Client: A tyrosine sits among valines and a phenylalanine at this site on a Maf-like protein from flowering plants. How does my 84-residue minibinder engage it?

Target: MATKNPPFKIILGSSSKARREILAEMGYEFAIMTADIDEKGIRREKPEDLVMALAEAKADAIVQRLPVGGPLEEDASTTLLITADTVVVYRGVIREKPTSEKEAHEFIKGYSGSHAAVVGSIVVTNLATGKRCGGWDSAEVYFLEIPDEEILVNLNTI

Starting binder: MKLKLLVRFKVKRDDDVDLEKIFDALENFADKNFPGEYTLYLDYEDGEWVFELFFESDESVEETLEMIGNLAEKILFVIREANL

Folding the sequences together gives this model.
């Protein structure tokens, strides 16, 4: 993968392997820095508003952990902090991972022959100026019918 | 479990994005995860470009949705790269 040489440095605000791979495949070099947030305490009616709010909250928390006058802010180079979030939406409701085998079975049966959406956000914070930008997008996910015997077999193997 | 899925990404014309970059990102993802076992189309519906990815997943429903979420994030990075 060809390495890009942008006039800025990147901090990826996520430990996600997938997000690391995305940036690396795009040719960027970056450092990783994370911070905990209370994700369940952040609520919005619309999924797009939620994923934007979560990505922004992650950025806020990471910025609070940066030292005043830290090495990155002392350089002439601009540093960009990238944070992200993604949720699954089913019939207008944000859907989290199932908490039991019974719930997992219900989820699989609901998806069978139906669809969900995946809604994701990216927020970029310029650490030199404090300015932010970003956006969200979604993908529609259609499941073909899953035969009942396939559902039962997969629950037993999980 | 073999899940059969269609994933659709709509790109509005007012997004200043290189459709070839999106196609390449989807193709690279699918080559990595479902080599030789997917169909990728670009179509045009009601004033929007639509990328359609058909594939089969051997993973659980939850793992497959996570994988699609990662793909959606990759596409969003491609669309928003000018913000970097």

Consultant: All structures and outcomes here are computed predictions, plausible but unverified by measurement. Your first strand pairs with the target's backbone from Glu140 to Leu144. Your second helix runs from that tyrosine, target Tyr111, past Arg19 and Ile122 to Tyr28.

Client: Starting from that as the working design, what about binder swaps Ser60 to Val, Glu73 to Asp and Glu81 to Leu?

Consultant: The candidate ranks far lower, so the working design stands. Binder Leu81 still touches target Met26 but loses glutamate's salt bridge to target Lys4 and hydrogen bond to Tyr28, a plausible cost. Binder Asp73 keeps its links to target Arg19 and Thr86, while Val60 gains target Ile158.

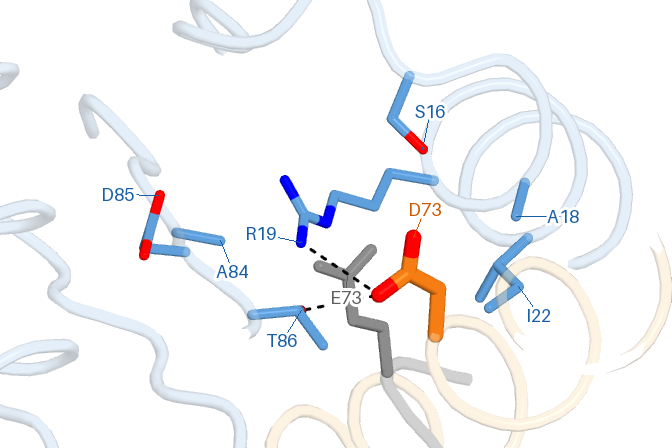
Binder Glu73 to Asp near target Arg19 and Thr86, with the old side chain gray, the new one orange and target residues blue. Dashes in these pictures mark polar contacts in a single prediction; the text goes by what most predictions agree on, which may be fewer bonds.

Client: And Leu3 to Gly, Glu73 to Ile and Arg80 to Leu?

Consultant: It ranks about level and is not kept. Binder Ile73 trades the salt bridge to target Arg19 for contact with Gly120 and Ile122. Binder Leu80 exchanges a hydrogen bond to target Trp136's backbone for contact with Val124, and Gly3 loses target Ile146. New nonpolar packing may offset the losses.

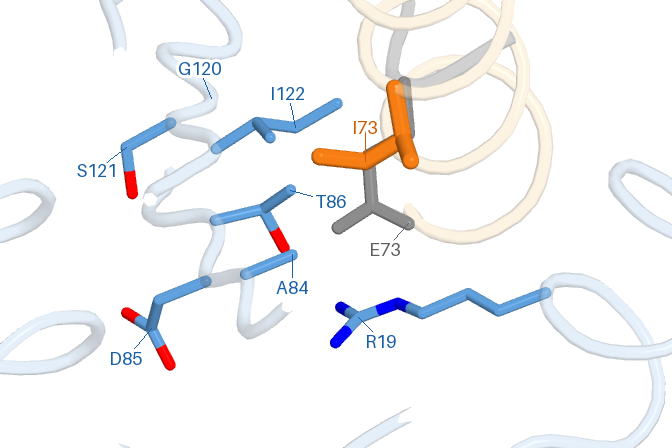
Binder Glu73 to Ile, with target Arg19, Thr86, Gly120 and Ile122.

Client: How do Phe34 to Ile, Glu73 to Asp and Leu76 to Ile fare?

Consultant: They come out behind in the prediction and are dropped. Binder Ile76 leaves target Ser121 and Trp136 for Gly120 and Asp137, keeping Ile122. Binder Asp73 preserves its contacts, and position 34 has no lasting ones either way. The contacts offer no clear cause.

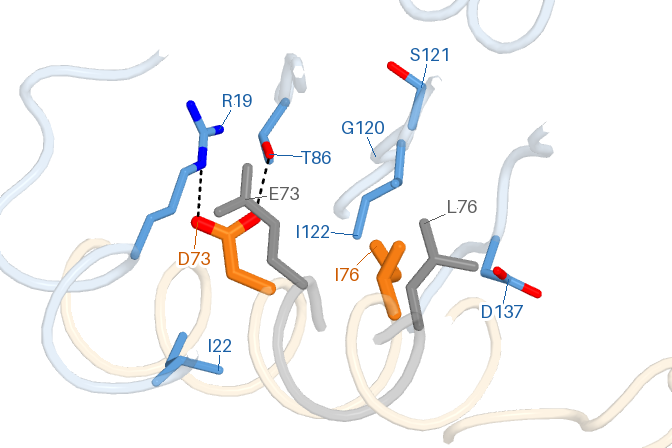
Binder Leu76 to Ile and Glu73 to Asp, with target Arg19, Thr86, Ile122 and Asp137.

Client: What about Leu6 to Arg, Arg8 to Gln and Val78 to Thr?

Consultant: The ranking hardly moves, and the working design stays. Binder Gln8 loses the salt bridge to target Glu140 and contact with Tyr142, which binder Arg6 now leans against. Both positions keep their backbone hydrogen bonds, which may matter more. Binder Thr78, like valine, only grazes target Met26.

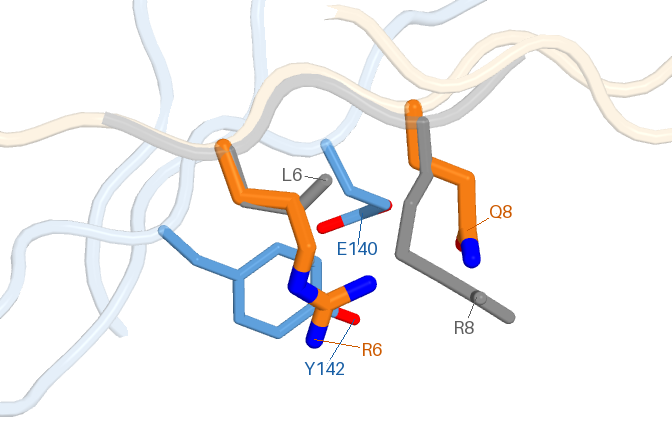
Binder Arg8 to Gln and Leu6 to Arg, with target Glu140 and Tyr142.

Client: Take Leu65 to Phe, Leu76 to Arg and Phe77 to Leu.

Consultant: This candidate is predicted to bind more tightly and becomes the working design. Binder Phe65 retains target Val88, Tyr111 and Phe143 and adds Ala116, Val118 and Val141, suggesting that the ring fills this hydrophobic pocket more fully. Binder Arg76 gains a salt bridge to target Asp137, while the smaller Leu77 gives up target Ile22 and Leu23. No single swap can claim the gain.

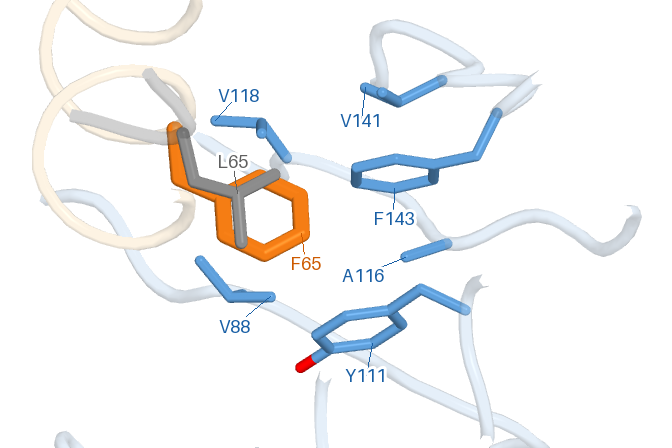
Binder Leu65 to Phe among target Val88, Tyr111, Ala116, Val118, Val141 and Phe143.

Client: From there, Val7 to Lys, Phe65 to Leu and Arg76 to Phe?

Consultant: That ranks much worse and is set aside. Binder Leu65 loses target Ala116 and Val118, and Phe76 merely brushes target Asp137, whose salt bridge passes to binder Lys7. The binder shifts, with its Lys2 replacing its Lys4 in pairing with target Leu144. Both the emptier pocket and the slipped strand could contribute.

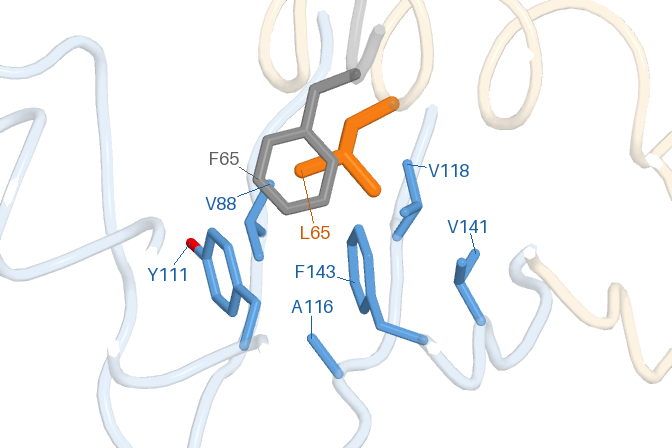
Binder Phe65 to Leu, with target Val88, Tyr111, Ala116 and Val118.

Client: What happens with Arg8 to Ser, Leu77 to Tyr and Arg80 to Ile?

Consultant: They rank much the same and are not adopted. Binder Tyr77 regains target Ile22 and Leu23, and Ile80 trades a hydrogen bond to target Gly134's backbone for contact with Ile122. Binder Ser8 keeps its backbone pairing with target Glu140 but no salt bridge. Gains and losses may cancel.

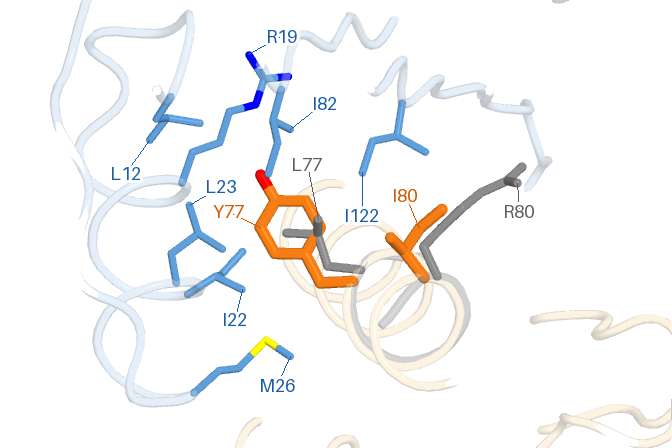
Binder Leu77 to Tyr and Arg80 to Ile, with target Ile22, Leu23, Met26 and Ile122.

Client: And Phe29 to Arg, Phe54 to Tyr and Val61 to Pro?

Consultant: The candidate ranks higher, making it the new working design. Binder position 29 had no stable target contact, but arginine reaches target Ile22 and forms salt bridges with Glu21 and Glu25, a good match for that acidic helix. Binder Pro61 keeps target Ile108 and Tyr111 but loses Phe143, and Tyr54 stays out of the interface. Arg29 is a plausible contributor, though it is not isolated.

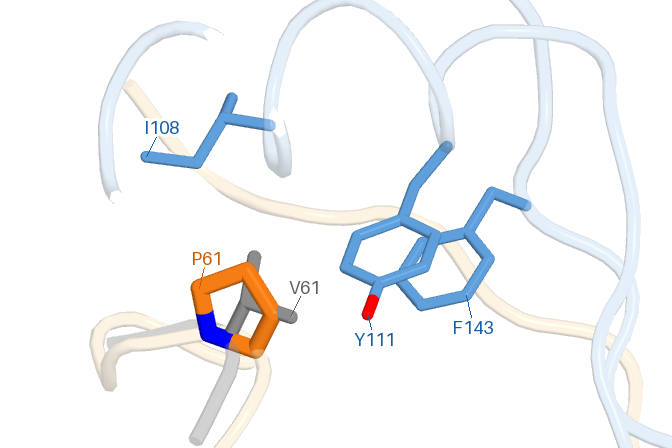
Binder Val61 to Pro, with target Ile108, Tyr111 and Phe143.

Client: How about Leu3 to Phe, Gly69 to Leu and Glu81 to Tyr?

Consultant: Binding is predicted to be far weaker, so none carries forward. Binder Tyr81 loses the links to target Lys4 and Tyr28. Binder Phe3 gains target Ile108, Ile146 and Pro147, and Leu69 gains Val88 and Lys97, but the binder moves. The added bulk may displace it.

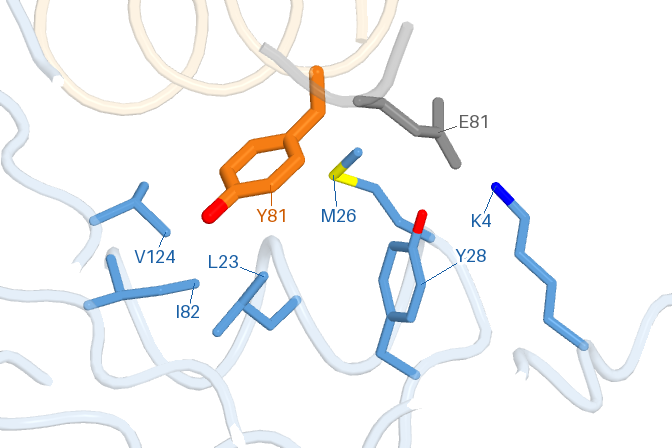
Binder Glu81 to Tyr, with target Lys4, Met26, Tyr28 and Val124.

Client: Consider Arg29 to Leu, Glu62 to Ser and Ile68 to Leu.

Consultant: These fall far behind in the prediction, leaving the working design unchanged. Binder Leu29 cannot form the salt bridges to target Glu21 and Glu25, which may explain part of the drop. The pose also changes, with binder Ser62 leaving target Lys97 and Pro98 for Glu101, and Leu68 adding target Phe143.

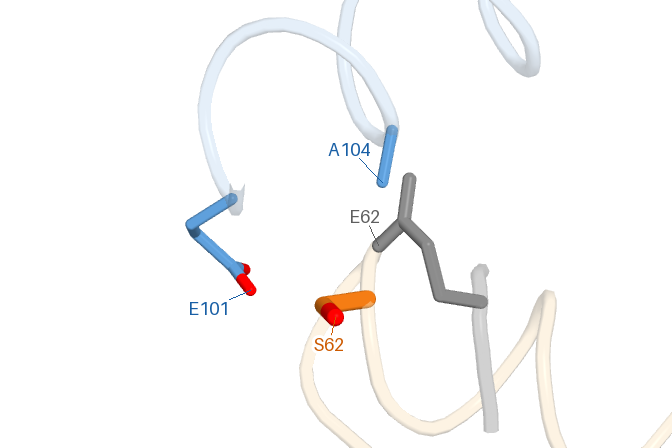
Binder Glu62 to Ser near target Glu101 and Ala104, with the old binder overlaid on the new pose.

Client: What of Leu3 to Thr, Arg8 to Glu and Phe65 to Asn?

Consultant: The candidate ranks far lower and is discarded. Binder Asn65 hydrogen-bonds to target Tyr111 but loses Ala116, Val141 and Phe143, and a small polar group probably suits this greasy pocket poorly. Binder Glu8 replaces a salt bridge with a like charge near target Glu140, while Thr3 touches target Ile146.

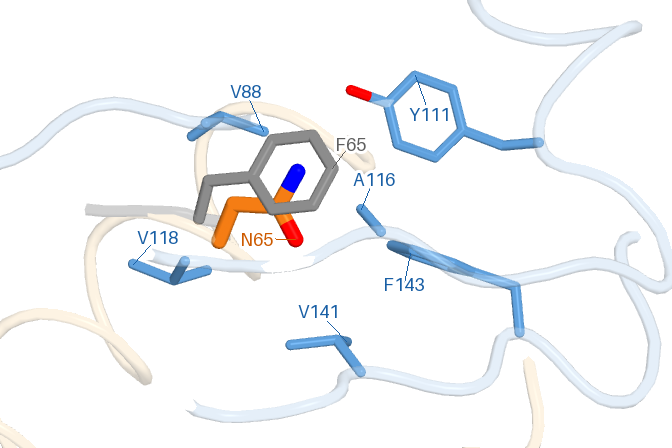
Binder Phe65 to Asn, with target Tyr111, Val118, Val141 and Phe143.

Client: And Leu3 to Ala, Lys4 to Arg and Phe65 to Met?

Consultant: It ranks worse, so the working design holds. Binder Met65 keeps target Val88, Val141 and Phe143 but loses Tyr111, Ala116 and Val118, so a flexible nonpolar chain seems an incomplete substitute for the ring. Binder Arg4 preserves the pairing with target Leu144, and Ala3, like leucine, makes only faint contact.

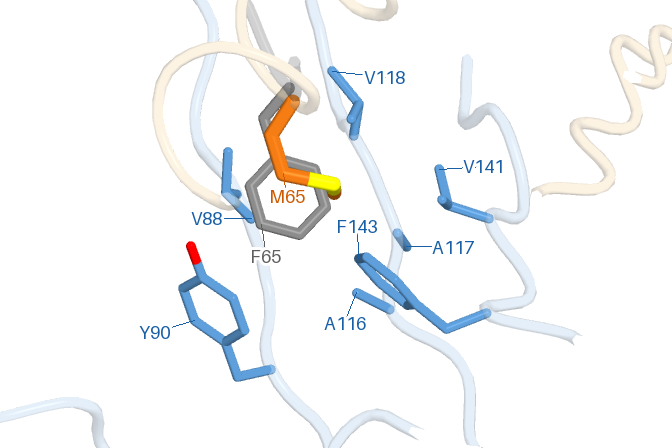
Binder Phe65 to Met, with target Val88, Ala116, Val118, Val141 and Phe143.

Client: Where do Lys4 to Val, Arg8 to Asn and Asn33 to His land?

Consultant: They rank about even and are not taken up. Binder Val4 and Asn8 maintain backbone pairing with target Leu144 and Glu140, while His33 skims target Glu21 and Glu25. The salt bridges from binder Arg8 and Lys10 to target Glu140 disappear, suggesting they are dispensable.

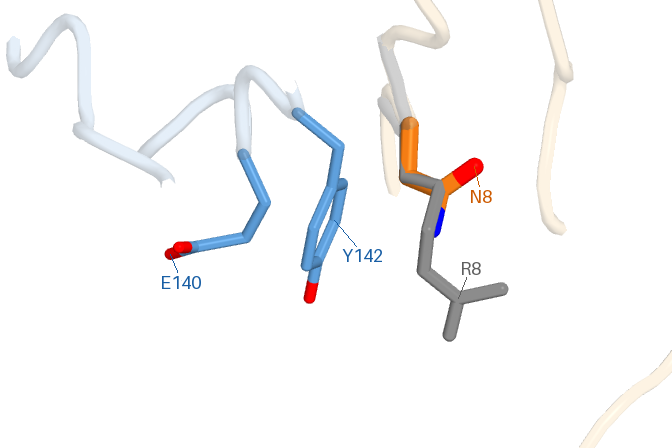
Binder Arg8 to Asn, with target Glu140 and Tyr142.

Client: What about Val7 to Ser, Phe65 to Trp and Glu81 to Val?

Consultant: This candidate is predicted to bind much more weakly and is dropped. Binder Trp65 retains only target Val88 and Tyr111, perhaps being too large for the pocket. Binder Ser7 loosens contact with target Val141. Binder Val81 hydrogen-bonds to target Tyr28 through its backbone but loses the salt bridge to target Lys4.

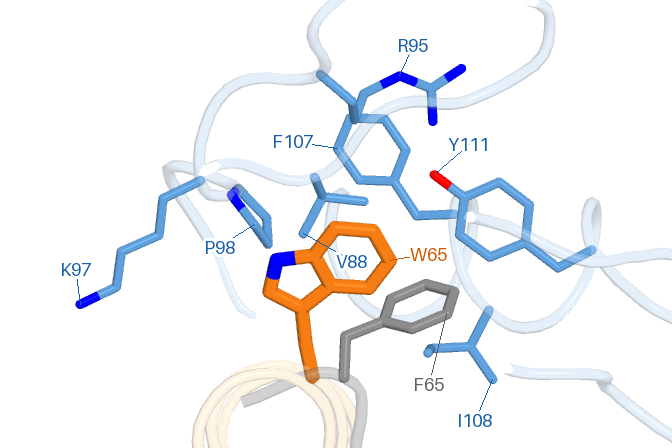
Binder Phe65 to Trp near target Val88 and Tyr111, with the old binder overlaid on the new pose.

Client: And Glu62 to Met, Val78 to Trp and Glu81 to Asp?

Consultant: They rank far worse and are not kept. Binder Asp81 retains the salt bridge to target Lys4 but loses Tyr28, so charge alone may not suffice. Binder Met62 trades target Lys97 for Ser100. Binder Trp78 moves from target Met26 to Ile22, possibly crowding binder Arg29, which loses target Ile22 and Glu21.

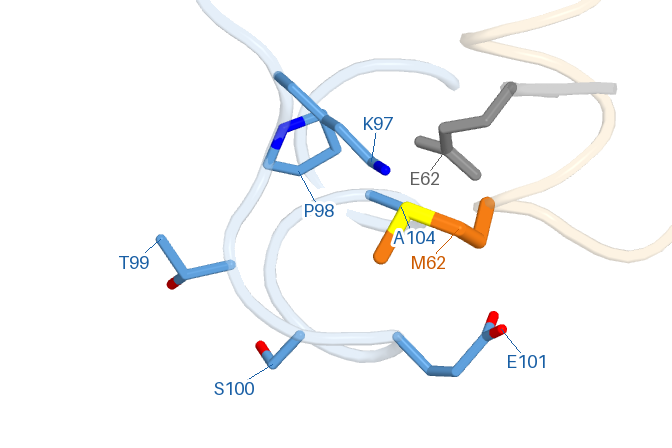
Binder Glu62 to Met near target Lys97, Pro98 and Ser100, with the old binder overlaid on the new pose.

Client: Which design is best overall?

Consultant: The one combining Phe29 to Arg, Phe54 to Tyr, Val61 to Pro, Leu65 to Phe, Leu76 to Arg and Phe77 to Leu. It ranks far higher than the start, with a confidently predicted interface.

Final binder: MKLKLLVRFKVKRDDDVDLEKIFDALENRADKNFPGEYTLYLDYEDGEWVFELYFESDESPEETFEMIGNLAEKIRLVIREANL

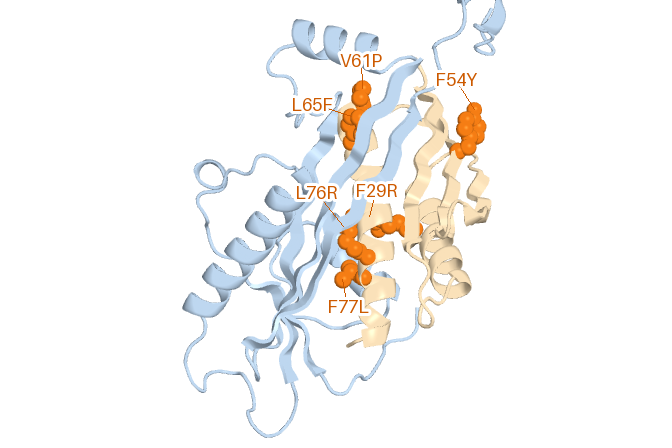
The final complex, with the target pale blue, the binder pale orange and side chains that differ from the start as orange spheres.

Client: So what does this target want from a binder?

Consultant: The swaps come in groups, so individual preferences are inferences. The predictions favor a binder strand paired with target Glu140 to Leu144, tolerating varied side chains at binder positions 4, 6 and 8 and keeping Val7 against target Val141. They favor phenylalanine at binder position 65, in the pocket beside target Tyr111, over leucine, methionine, asparagine or tryptophan, and a hydrophobic residue at 77 against target Met26 and Ile122.

Around that core, they favor binder Arg29 facing target Glu21 and Glu25, binder Arg76 facing target Asp137, and binder Glu81 reaching both target Lys4 and Tyr28. They argue against a negative charge facing target Glu140, extra bulk at binder positions 69 and 78, and replacing binder Glu81, since every candidate that changes it ranks far lower.